Client: The target is Endonuclease 4 from Bacillota: MELGISTDFDREFVVIEDRKRSLEQIAAAGFSHIHWCYEWDGEYIYAVSEMKQIREWMDEYGLKAKSLHASKGSSGAGGARIKRHYRKDYTSSLEPNRIAGVELIQNRVELAHIIGATEIVLHMYLPYEEFERNPDYKEIFYGQVYRSLDELMPFCAERNVRICIENLFEAPGELQIEQFTRLCRRYPESFLGLCLDTGHAYLVWGREFVEKLAVPFQDRIYSVHLHDNRGWGDRPGCGDAHRIPEDADFPWKELMPVLSRSAYENPLVLEVSMQAGDEPEDYLKRAYEAGQRLYQLQ

The starting minibinder is: ELFPVDELLAFMDEDERDELREYAEDKMNEDGEIDFKQMYLALYEFFRDHGFSDSAEADEEAQEIMRKVKEANQ

The two are predicted to dock like this:
């Protein structure tokens, strides 16, 4: 079965040539697809020449892009503090900052178009503590989100790209369900869906994630981040640990049949990170074998 | 079990303490205390916002600080 993996599995990001090396290693391990996962957390703007270079490297190694991780931009109360000079935030109540955030996302949509990915994965941080402190802010927040997504919809349609909003783990689960409910009611299946992140889902809902998240939105799951953890705790593998599937406690046997019946189209995509002492070749082999076992659970 | 926010901050570099306090203050009770999950989220959100390029790095840094706080309170 064909498999995809995030490009940042080795957590090394020193020079641009490291990106090419990672693609070579991914292809050598037998993966056919990538989730391009660089520059997802800043204000970097890819030049078109760089986008074409990435495509040339992919062609050299026979790789296809399933998706990419778009830049999250700045977010509400929690995320806005990173690098205080950051201004590009598609959810911002400050109109120039919102517009700059939309332009940042458009840069990622253009990258997806050039490398042949049909989905971008986008974080939409919920300022959940501000919602509690200021009850009127929720509608202001979603008003800005809608302005930004309305502007992105024709841009995405022209490039055959969907936006997939990722379930995160910082906000309470009920606020996340409201988020996806609002977005899926407003936007068509051709534009917007869910990226189901399994590690995040396990942290928020435990085993209840199937009933609370996966089944209710199964017709909108267009992207996945498959990885494992041991839930909350202070032991190795607890928290957002990005372990290889089946290495920890996530209930893969409960998820995989639901994913098989969902709107999701293969290949499966892993978002996993090496631990200290891992070697890339051996790590990618273990990840590949784990991905093949997940197909057997469908 | 509750932990004083000031003990969490003691494990941070001095130039980071004021900013991490903002994250912790959003979560703490009236006595300036947070539980284990609230401490993780404050640290994780802080590290994610301060230039870590993936969530695994933010998780590892948060877990390391939390282990130090827990050991100091045994």
């Amino acid at each position: 079965m064909e498999l995809g993996i995030s490009t940042d599995f080795d957590r090394e990001f020193v020079v641009i040539e490291d990106r090419k090396r990672s693609l070579e290693q991914i292809a050598a391990a037998g993966f056919s697809h990538i989730h391009w996962c660089y520059e997802w957390d800043g204000e970097y703007i890819y030049a078109v020449s760089e986008m074409k270079q990435i495509r040339e490297w992919m062609d050299e190694y026979g790789l296809k892009a399933k998706s990419l991780h778009a830049s999250k931009g700045s977010s509400g109360a929690g995320g806005a503090r990173i690098k205080r000079h950051y201004r590009k935030d598609y959810t911002s109540s400050l109109e120039p900052n919102r517009i700059a955030g939309v332009e940042l996302i458009q840069n990622r949509v253009e990258l997806a178009h050039i490398i042949g990915a049909t989905e971008i994965v986008l974080h939409m941080y919920l300022p959940y503590e501000e919602f509690e402190r200021n009850p009127d802010y929720k509608e202001i927040f979603y008003g800005q989100v809608y302005r930004s997504l309305d502007e992105l919809m024709p841009f995405c349609a022209e490039r055959n790209v969907r936006i997939c909003i990722e379930n995160l783990f910082e906000a309470p689960g009920e606020l996340q369900i409201e988020q996806f409910t609002r977005l899926c009611r407003r936007y068509p299946e051709s534009f917007l869906g869910l990226c189901l992140d399994t590690g995040h889902a396990y942290l928020v809902w435990g085993r209840e994630f199937v009933e609370k998240l996966a089944v209710p939105f199964q017709d909108r799951i267009y992207s996945v981040h498959l990885h494992d953890n041991r839930g909350w705790g202070d032991r190795p593998g607890c928290g957002d640990a990005h372990r290889i599937p089946e290495d920890a406690d996530f209930p893969w046997k409960e998820l995989m049949p639901v994913l098989s019946r969902s709107a999701y189209e293969n290949p499966l995509v892993l978002e996993v990170s090496m631990q200290a002492g891992d070697e890339p070749e051996d790590y990618l082999k273990r990840a590949y074998e784990a991905g093949q076992r997940l197909y057997q659970l469908q | 079990e509750l932990f004083p926010v000031d003990e969490l901050l003691a494990f941070m570099d001095e130039d980071e303490r004021d900013e991490l306090r903002e994250y912790a203050e959003d979560k703490m009770n009236e006595d300036g205390e947070i539980d284990f999950k609230q401490m993780y989220l404050a640290l994780y959100e802080f590290f994610r916002d301060h230039g870590f390029s993936d969530s695994a790095e933010a998780d590892e840094e948060a877990q390391e600080i939390m282990r130090k706080v827990k050991e100091a309170n045994q």

Consultant: All the structures and binding effects discussed here are computed predictions, not laboratory measurements.

Client: What does Y44H+D49T do to the binder?

Consultant: It makes the modelled interaction much weaker. Both positions are in helix 3, where Y44 rests against target F169 and D49 against target I82. The variant cannot be placed reliably, so its contacts are unknown. A smaller, more polar histidine may cover F169 poorly, but either mutation could be responsible.

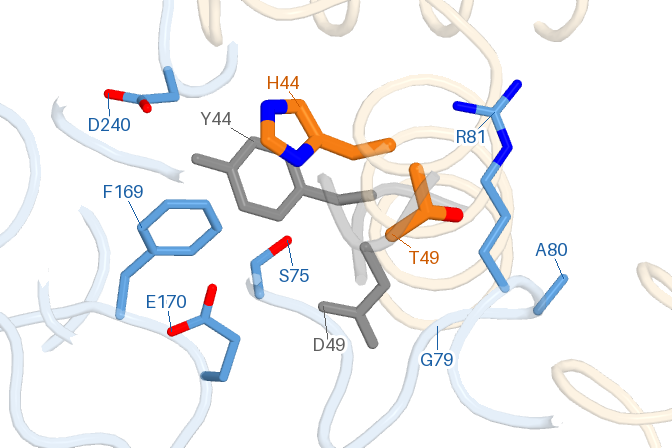
Y44H+D49T near target R81, F169 and D240, with old side chains in gray, new ones in orange and target residues in blue. The close-ups each come from a single predicted structure, whose polar contacts are dashed; the text counts only contacts that most of the models share.

Client: And E19D+D49G on the starting design?

Consultant: That is predicted to impair binding. Binder E19 in helix 2 only grazes target R84, while glycine removes the side chain at position 49, beside target I82, and may loosen helix 3. There is no dependable pose to confirm this.

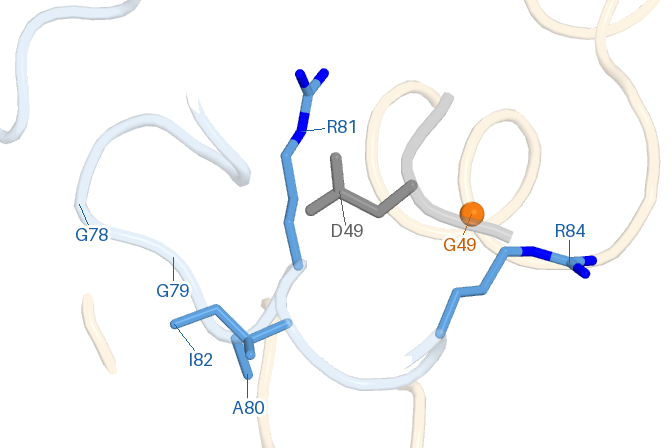
D49G with target R81, I82 and R84.

Client: What about Y23T+K27Y in helix 2?

Consultant: The modelled interaction gets far weaker, so the starting design remains the current lead. Binder Y23 lies against target R81, and K27 makes a hydrogen bond to target Y128 and a salt bridge with target E129. Losing a broad ring and a complementary charge could explain the result, though the variant's placement is uncertain.

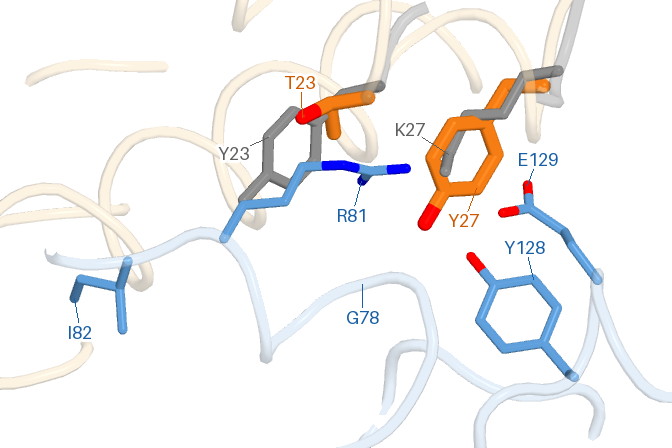
Y23T+K27Y laid onto the earlier design's pose, near target R81, Y128 and E129.

Client: How does E57D+D59N in helix 4 fare?

Consultant: It is predicted to improve binding and becomes the current lead. Binder E57 hardly reaches target R11, whereas D57 forms a salt bridge with it. Binder N59 keeps the aspartate's hydrogen bond to the backbone of target D240, adds one to that of C238 and fits against G239. Removing a negative charge beside target D240 plausibly helps, but the two mutations cannot be judged separately.

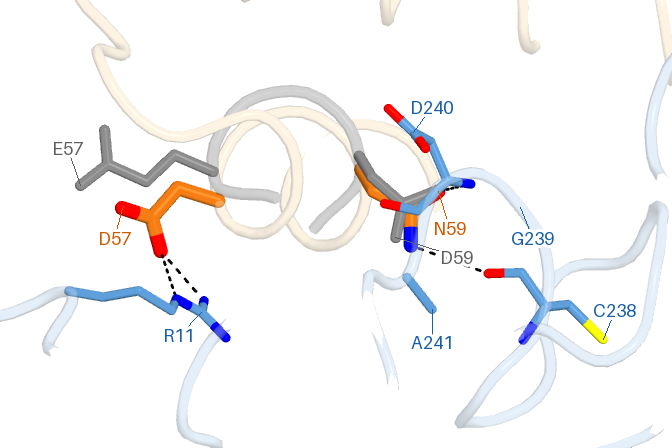
E57D+D59N with target R11, C238, G239 and D240.

Client: Suppose we add E19P+Y40W+Q63E.

Consultant: The modelled interaction weakens sharply. In helix 3, W40 still meets target W232 but lacks the tyrosine's contact with F169 and its hydrogen bond to the D240 backbone. In helix 4, Q63 bonds to the backbone of target G233, R235 and C238, while E63 bonds to that of G237 instead. Unlike glutamine, a charged glutamate side chain cannot donate hydrogen bonds. Binder position 19 loses a marginal contact with target H85, and proline may also distort helix 2.

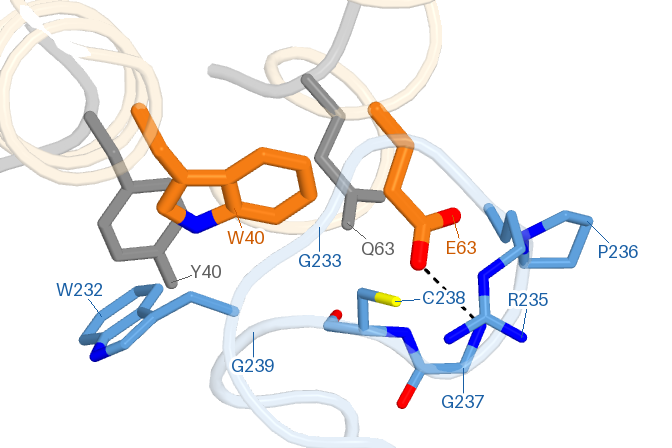
Y40W+Q63E with target W232, G233, R235, G237 and C238.

Client: What happens with F36Y+K37E in helix 3?

Consultant: This pair is predicted to impair binding severely. In the current lead, F36 lies on target G233 and D234, and K37 on target W232. The variant has no trustworthy pose. Glutamate may be a poor substitute for lysine's long, positively charged side chain beside an aromatic ring.

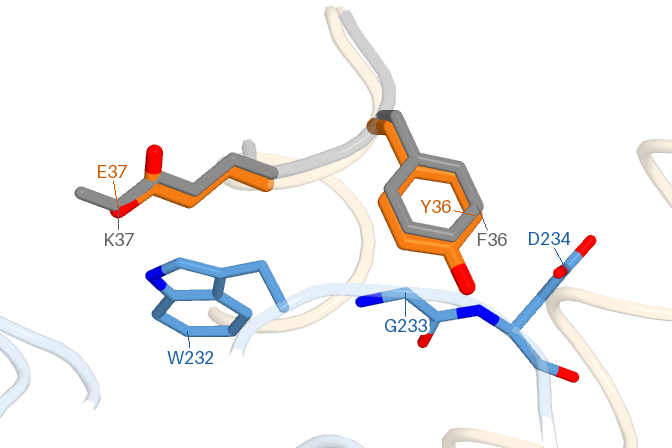
F36Y+K37E with target W232, G233 and D234.

Client: And Y23S+Y40M+Y44K?

Consultant: The modelled interaction becomes much weaker. In the current lead, Y23 bonds to target R84, while Y40 and Y44 both touch target F169 and bond to D240. The design strips these aromatic rings from helices 2 and 3 together. Lost packing is a likely cause, although no clear bound arrangement emerges.

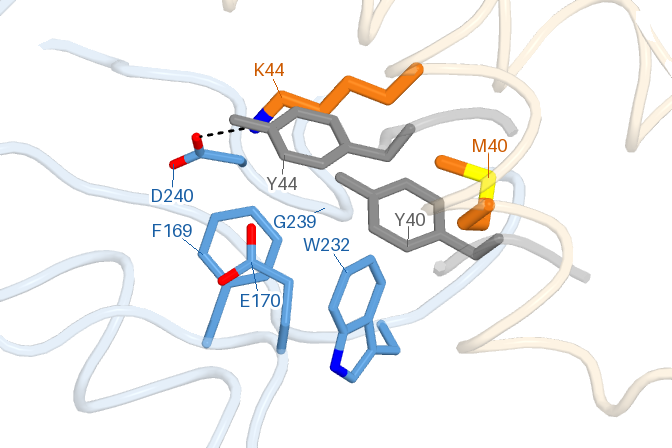
Y40M+Y44K with target F169, W232 and D240.

Client: What is the outcome for F3Y+K37E+Y44F?

Consultant: Binding is predicted to be greatly impaired. Binder F3, in the first strand, has no stable target contact. Y44F removes the hydroxyl that bonds to target D240, and K37E again replaces the lysine on target W232. The new contacts are unresolved. K37E now appears in two large losses, which makes it a suspect without isolating it.

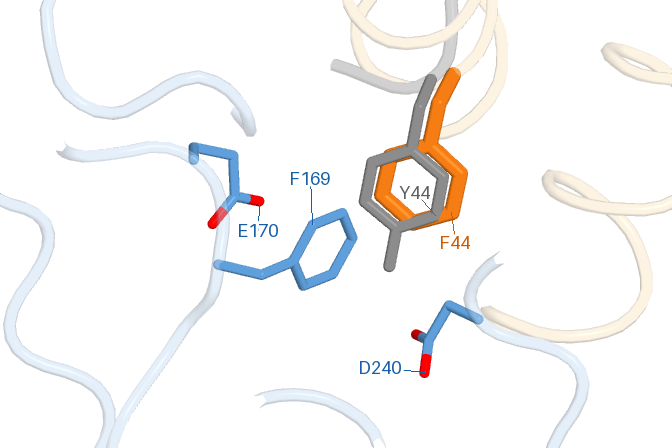
Y44F with target F169, E170 and D240.

Client: How about D26R+N59W+K70V?

Consultant: It weakens the modelled interaction. In helix 2, R26 still touches target E129 but loses the aspartate's salt bridge with target R81. In helix 4, W59 keeps the backbone bond to target C238 but not to D240, and V70 only brushes target D234, where lysine forms a salt bridge. Binder Y40 and Y44 also lose their bonds to target D240, perhaps because the bulky tryptophan crowds that loop.

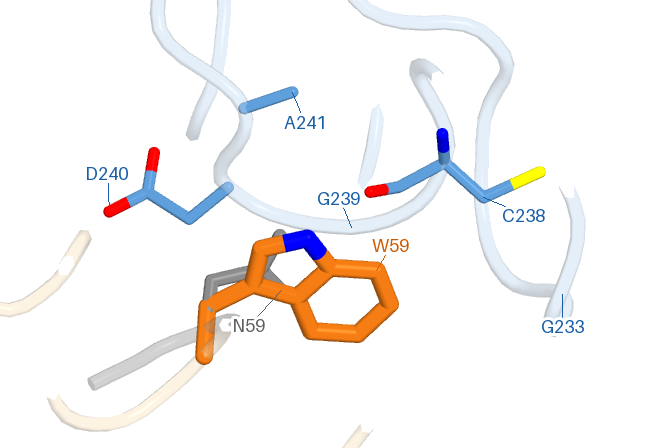
N59W with target C238, G239 and D240.

Client: What does F36Y+Y44S give?

Consultant: A weaker modelled interaction. Binder Y36 retains the packing on target G233 and D234 and adds a bond to the D234 backbone, but the small S44 scarcely reaches target F169 and no longer bonds to D240. The missing ring at position 44 probably outweighs the added bond.

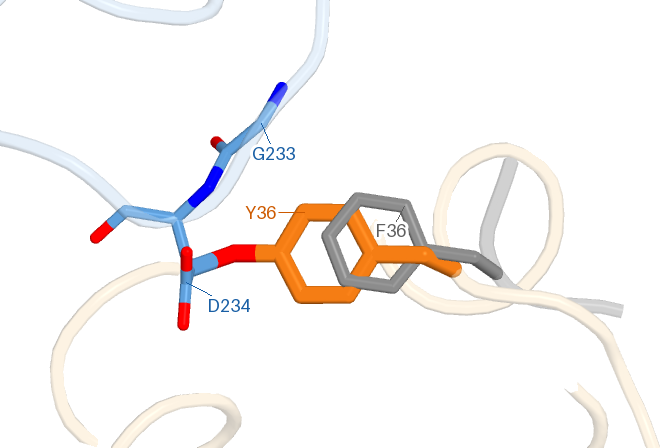
F36Y with target G233 and D234.

Client: And K27V+R48K+S55K?

Consultant: That design is predicted to impair binding. Binder K55 in helix 4 gains a salt bridge with target D8 and sits against H242, which serine only skims. However, V27 loses the bridge to target E129, and K48 in helix 3 loses arginine's bridge to target E170. The binder also shifts, so the new charge pair apparently fails to compensate.

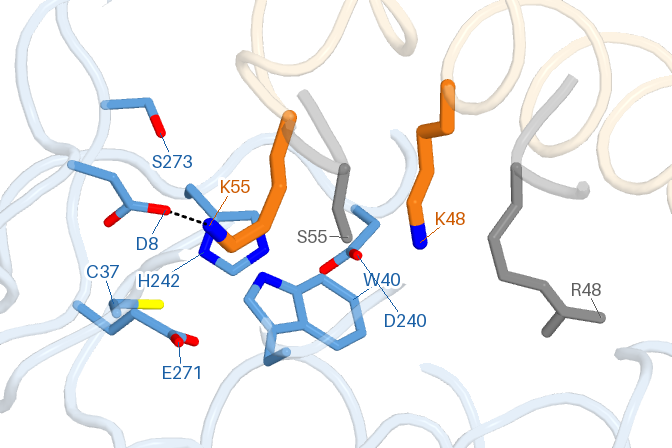
R48K+S55K with target D8, W40 and H242.

Client: What about Y44F+S53H?

Consultant: The modelled interaction gets stronger, and both mutations join E57D+D59N in the current lead. Binder F44 stays on target F169 without the hydrogen bond to D240. In the loop before helix 4, S53 makes only glancing contact with target W40 and D41, whereas H53 rests on target F13 and D41 and hydrogen-bonds to D41. Histidine's longer reach may supply the gain. The hydroxyl at position 44 seems dispensable here, which adds to the suspicion about K37E.

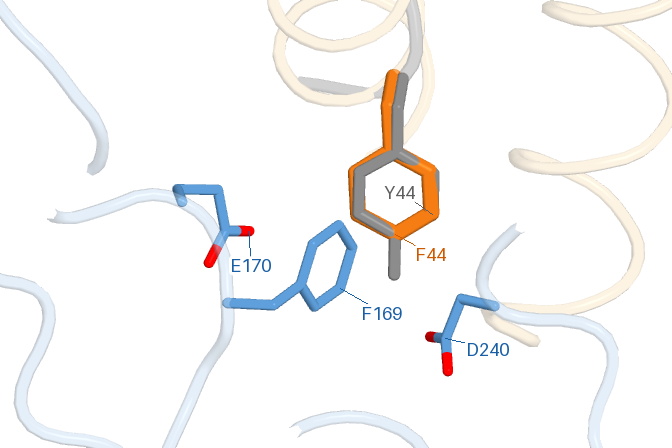
Y44F beside target F169, E170 and D240.

Client: How does L41I+E45Q+D54Q compare with that?

Consultant: It is predicted to improve binding, and all three mutations carry forward. In helix 3, I41 keeps leucine's contact with target E170 but not with F169 or W232. Binder Q45 gives up hydrogen bonds to target Y125 and Y128, but also removes a negative charge near target E129 and E170. In the loop, Q54 touches target D8 as well as R11. Elsewhere, binder Q38 gains a bond to target Y128, and binder R48 trades its bridge with E170 for contact with W40. Reduced charge repulsion may outweigh the lost contacts.

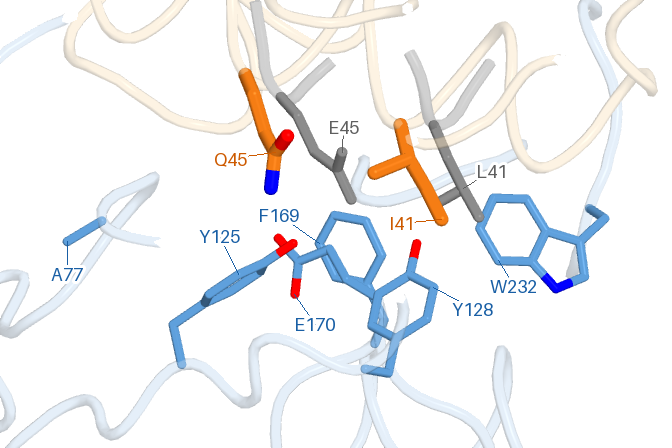
L41I+E45Q with target Y125, Y128, F169 and E170.

Client: What does E7D+H50N do?

Consultant: It leaves the modelled interaction essentially unchanged, and the current lead stays. Binder positions 7, in helix 1, and 50, in a loop, make no lasting target contact before or after, which fits that result.

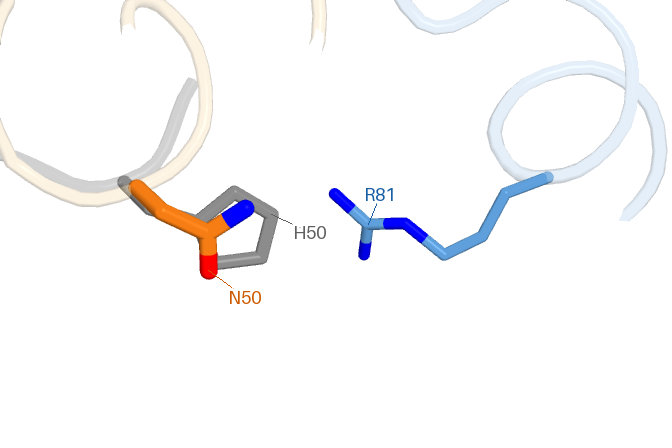
H50N with target R81.

Client: And F36D+I41L+K70Q?

Consultant: The modelled interaction is far weaker. F36D replaces a ring lying on target G233 and D234 with an acid, and K70Q removes the charge paired with D234. I41L restores the original leucine near target E170. The variant has no reliable placement, but a less favorable charge balance around target D234 is a reasonable inference.

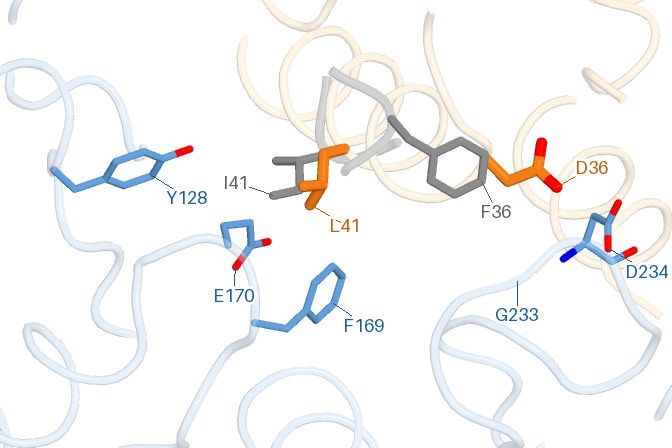
F36D+I41L with target E170, G233 and D234.

Client: Which design is best overall?

Consultant: The one carrying L41I+Y44F+E45Q+S53H+D54Q+E57D+D59N. Its modelled interaction is much stronger than the starting design's, and its interface is predicted with confidence.

Its sequence is: ELFPVDELLAFMDEDERDELREYAEDKMNEDGEIDFKQMYIALFQFFRDHGFHQSADANEEAQEIMRKVKEANQ

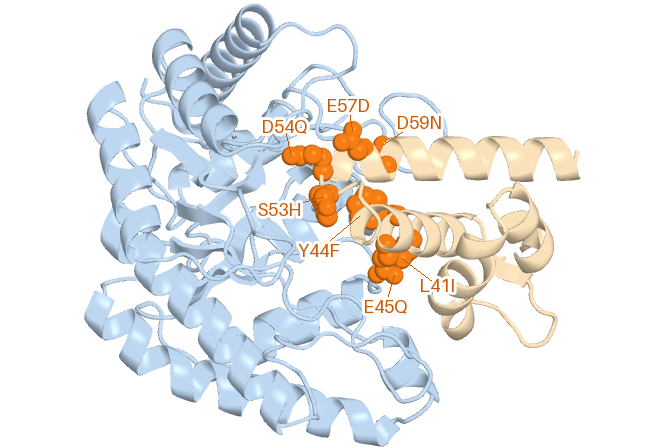
The whole final complex, with the target in pale blue, the binder in pale orange and side chains that differ from the start as orange spheres.

Client: So what does this target want from a binder?

Consultant: The predictions favor an aromatic center: binder F36 on target G233 and D234, binder Y40 on target F169 and W232, and phenylalanine or tyrosine at binder position 44 on F169. Binder K37 flanks it against target W232. Along the target loop from G233 to D240, they favor neutral amides, binder N59 and Q63, that can hydrogen-bond to the backbone.

Around this center, they favor complementary charges: binder D26 with target R81 and R133, K27 with target E129, D49 with target K72 and R84, D57 and E60 with target R11, and K70 with target D234. Near the target's acidic E170, D41 and D8, the preferred design has polar Q45, H53 and Q54, with its R48 against target W40.

The predictions argue against removing the central rings, placing acids at binder positions 36, 37 or 63, putting tryptophan at 40 or 59, and giving up the charges at 26, 27, 49 or 70. Every design changes several residues together, so these preferences for individual positions remain inferences.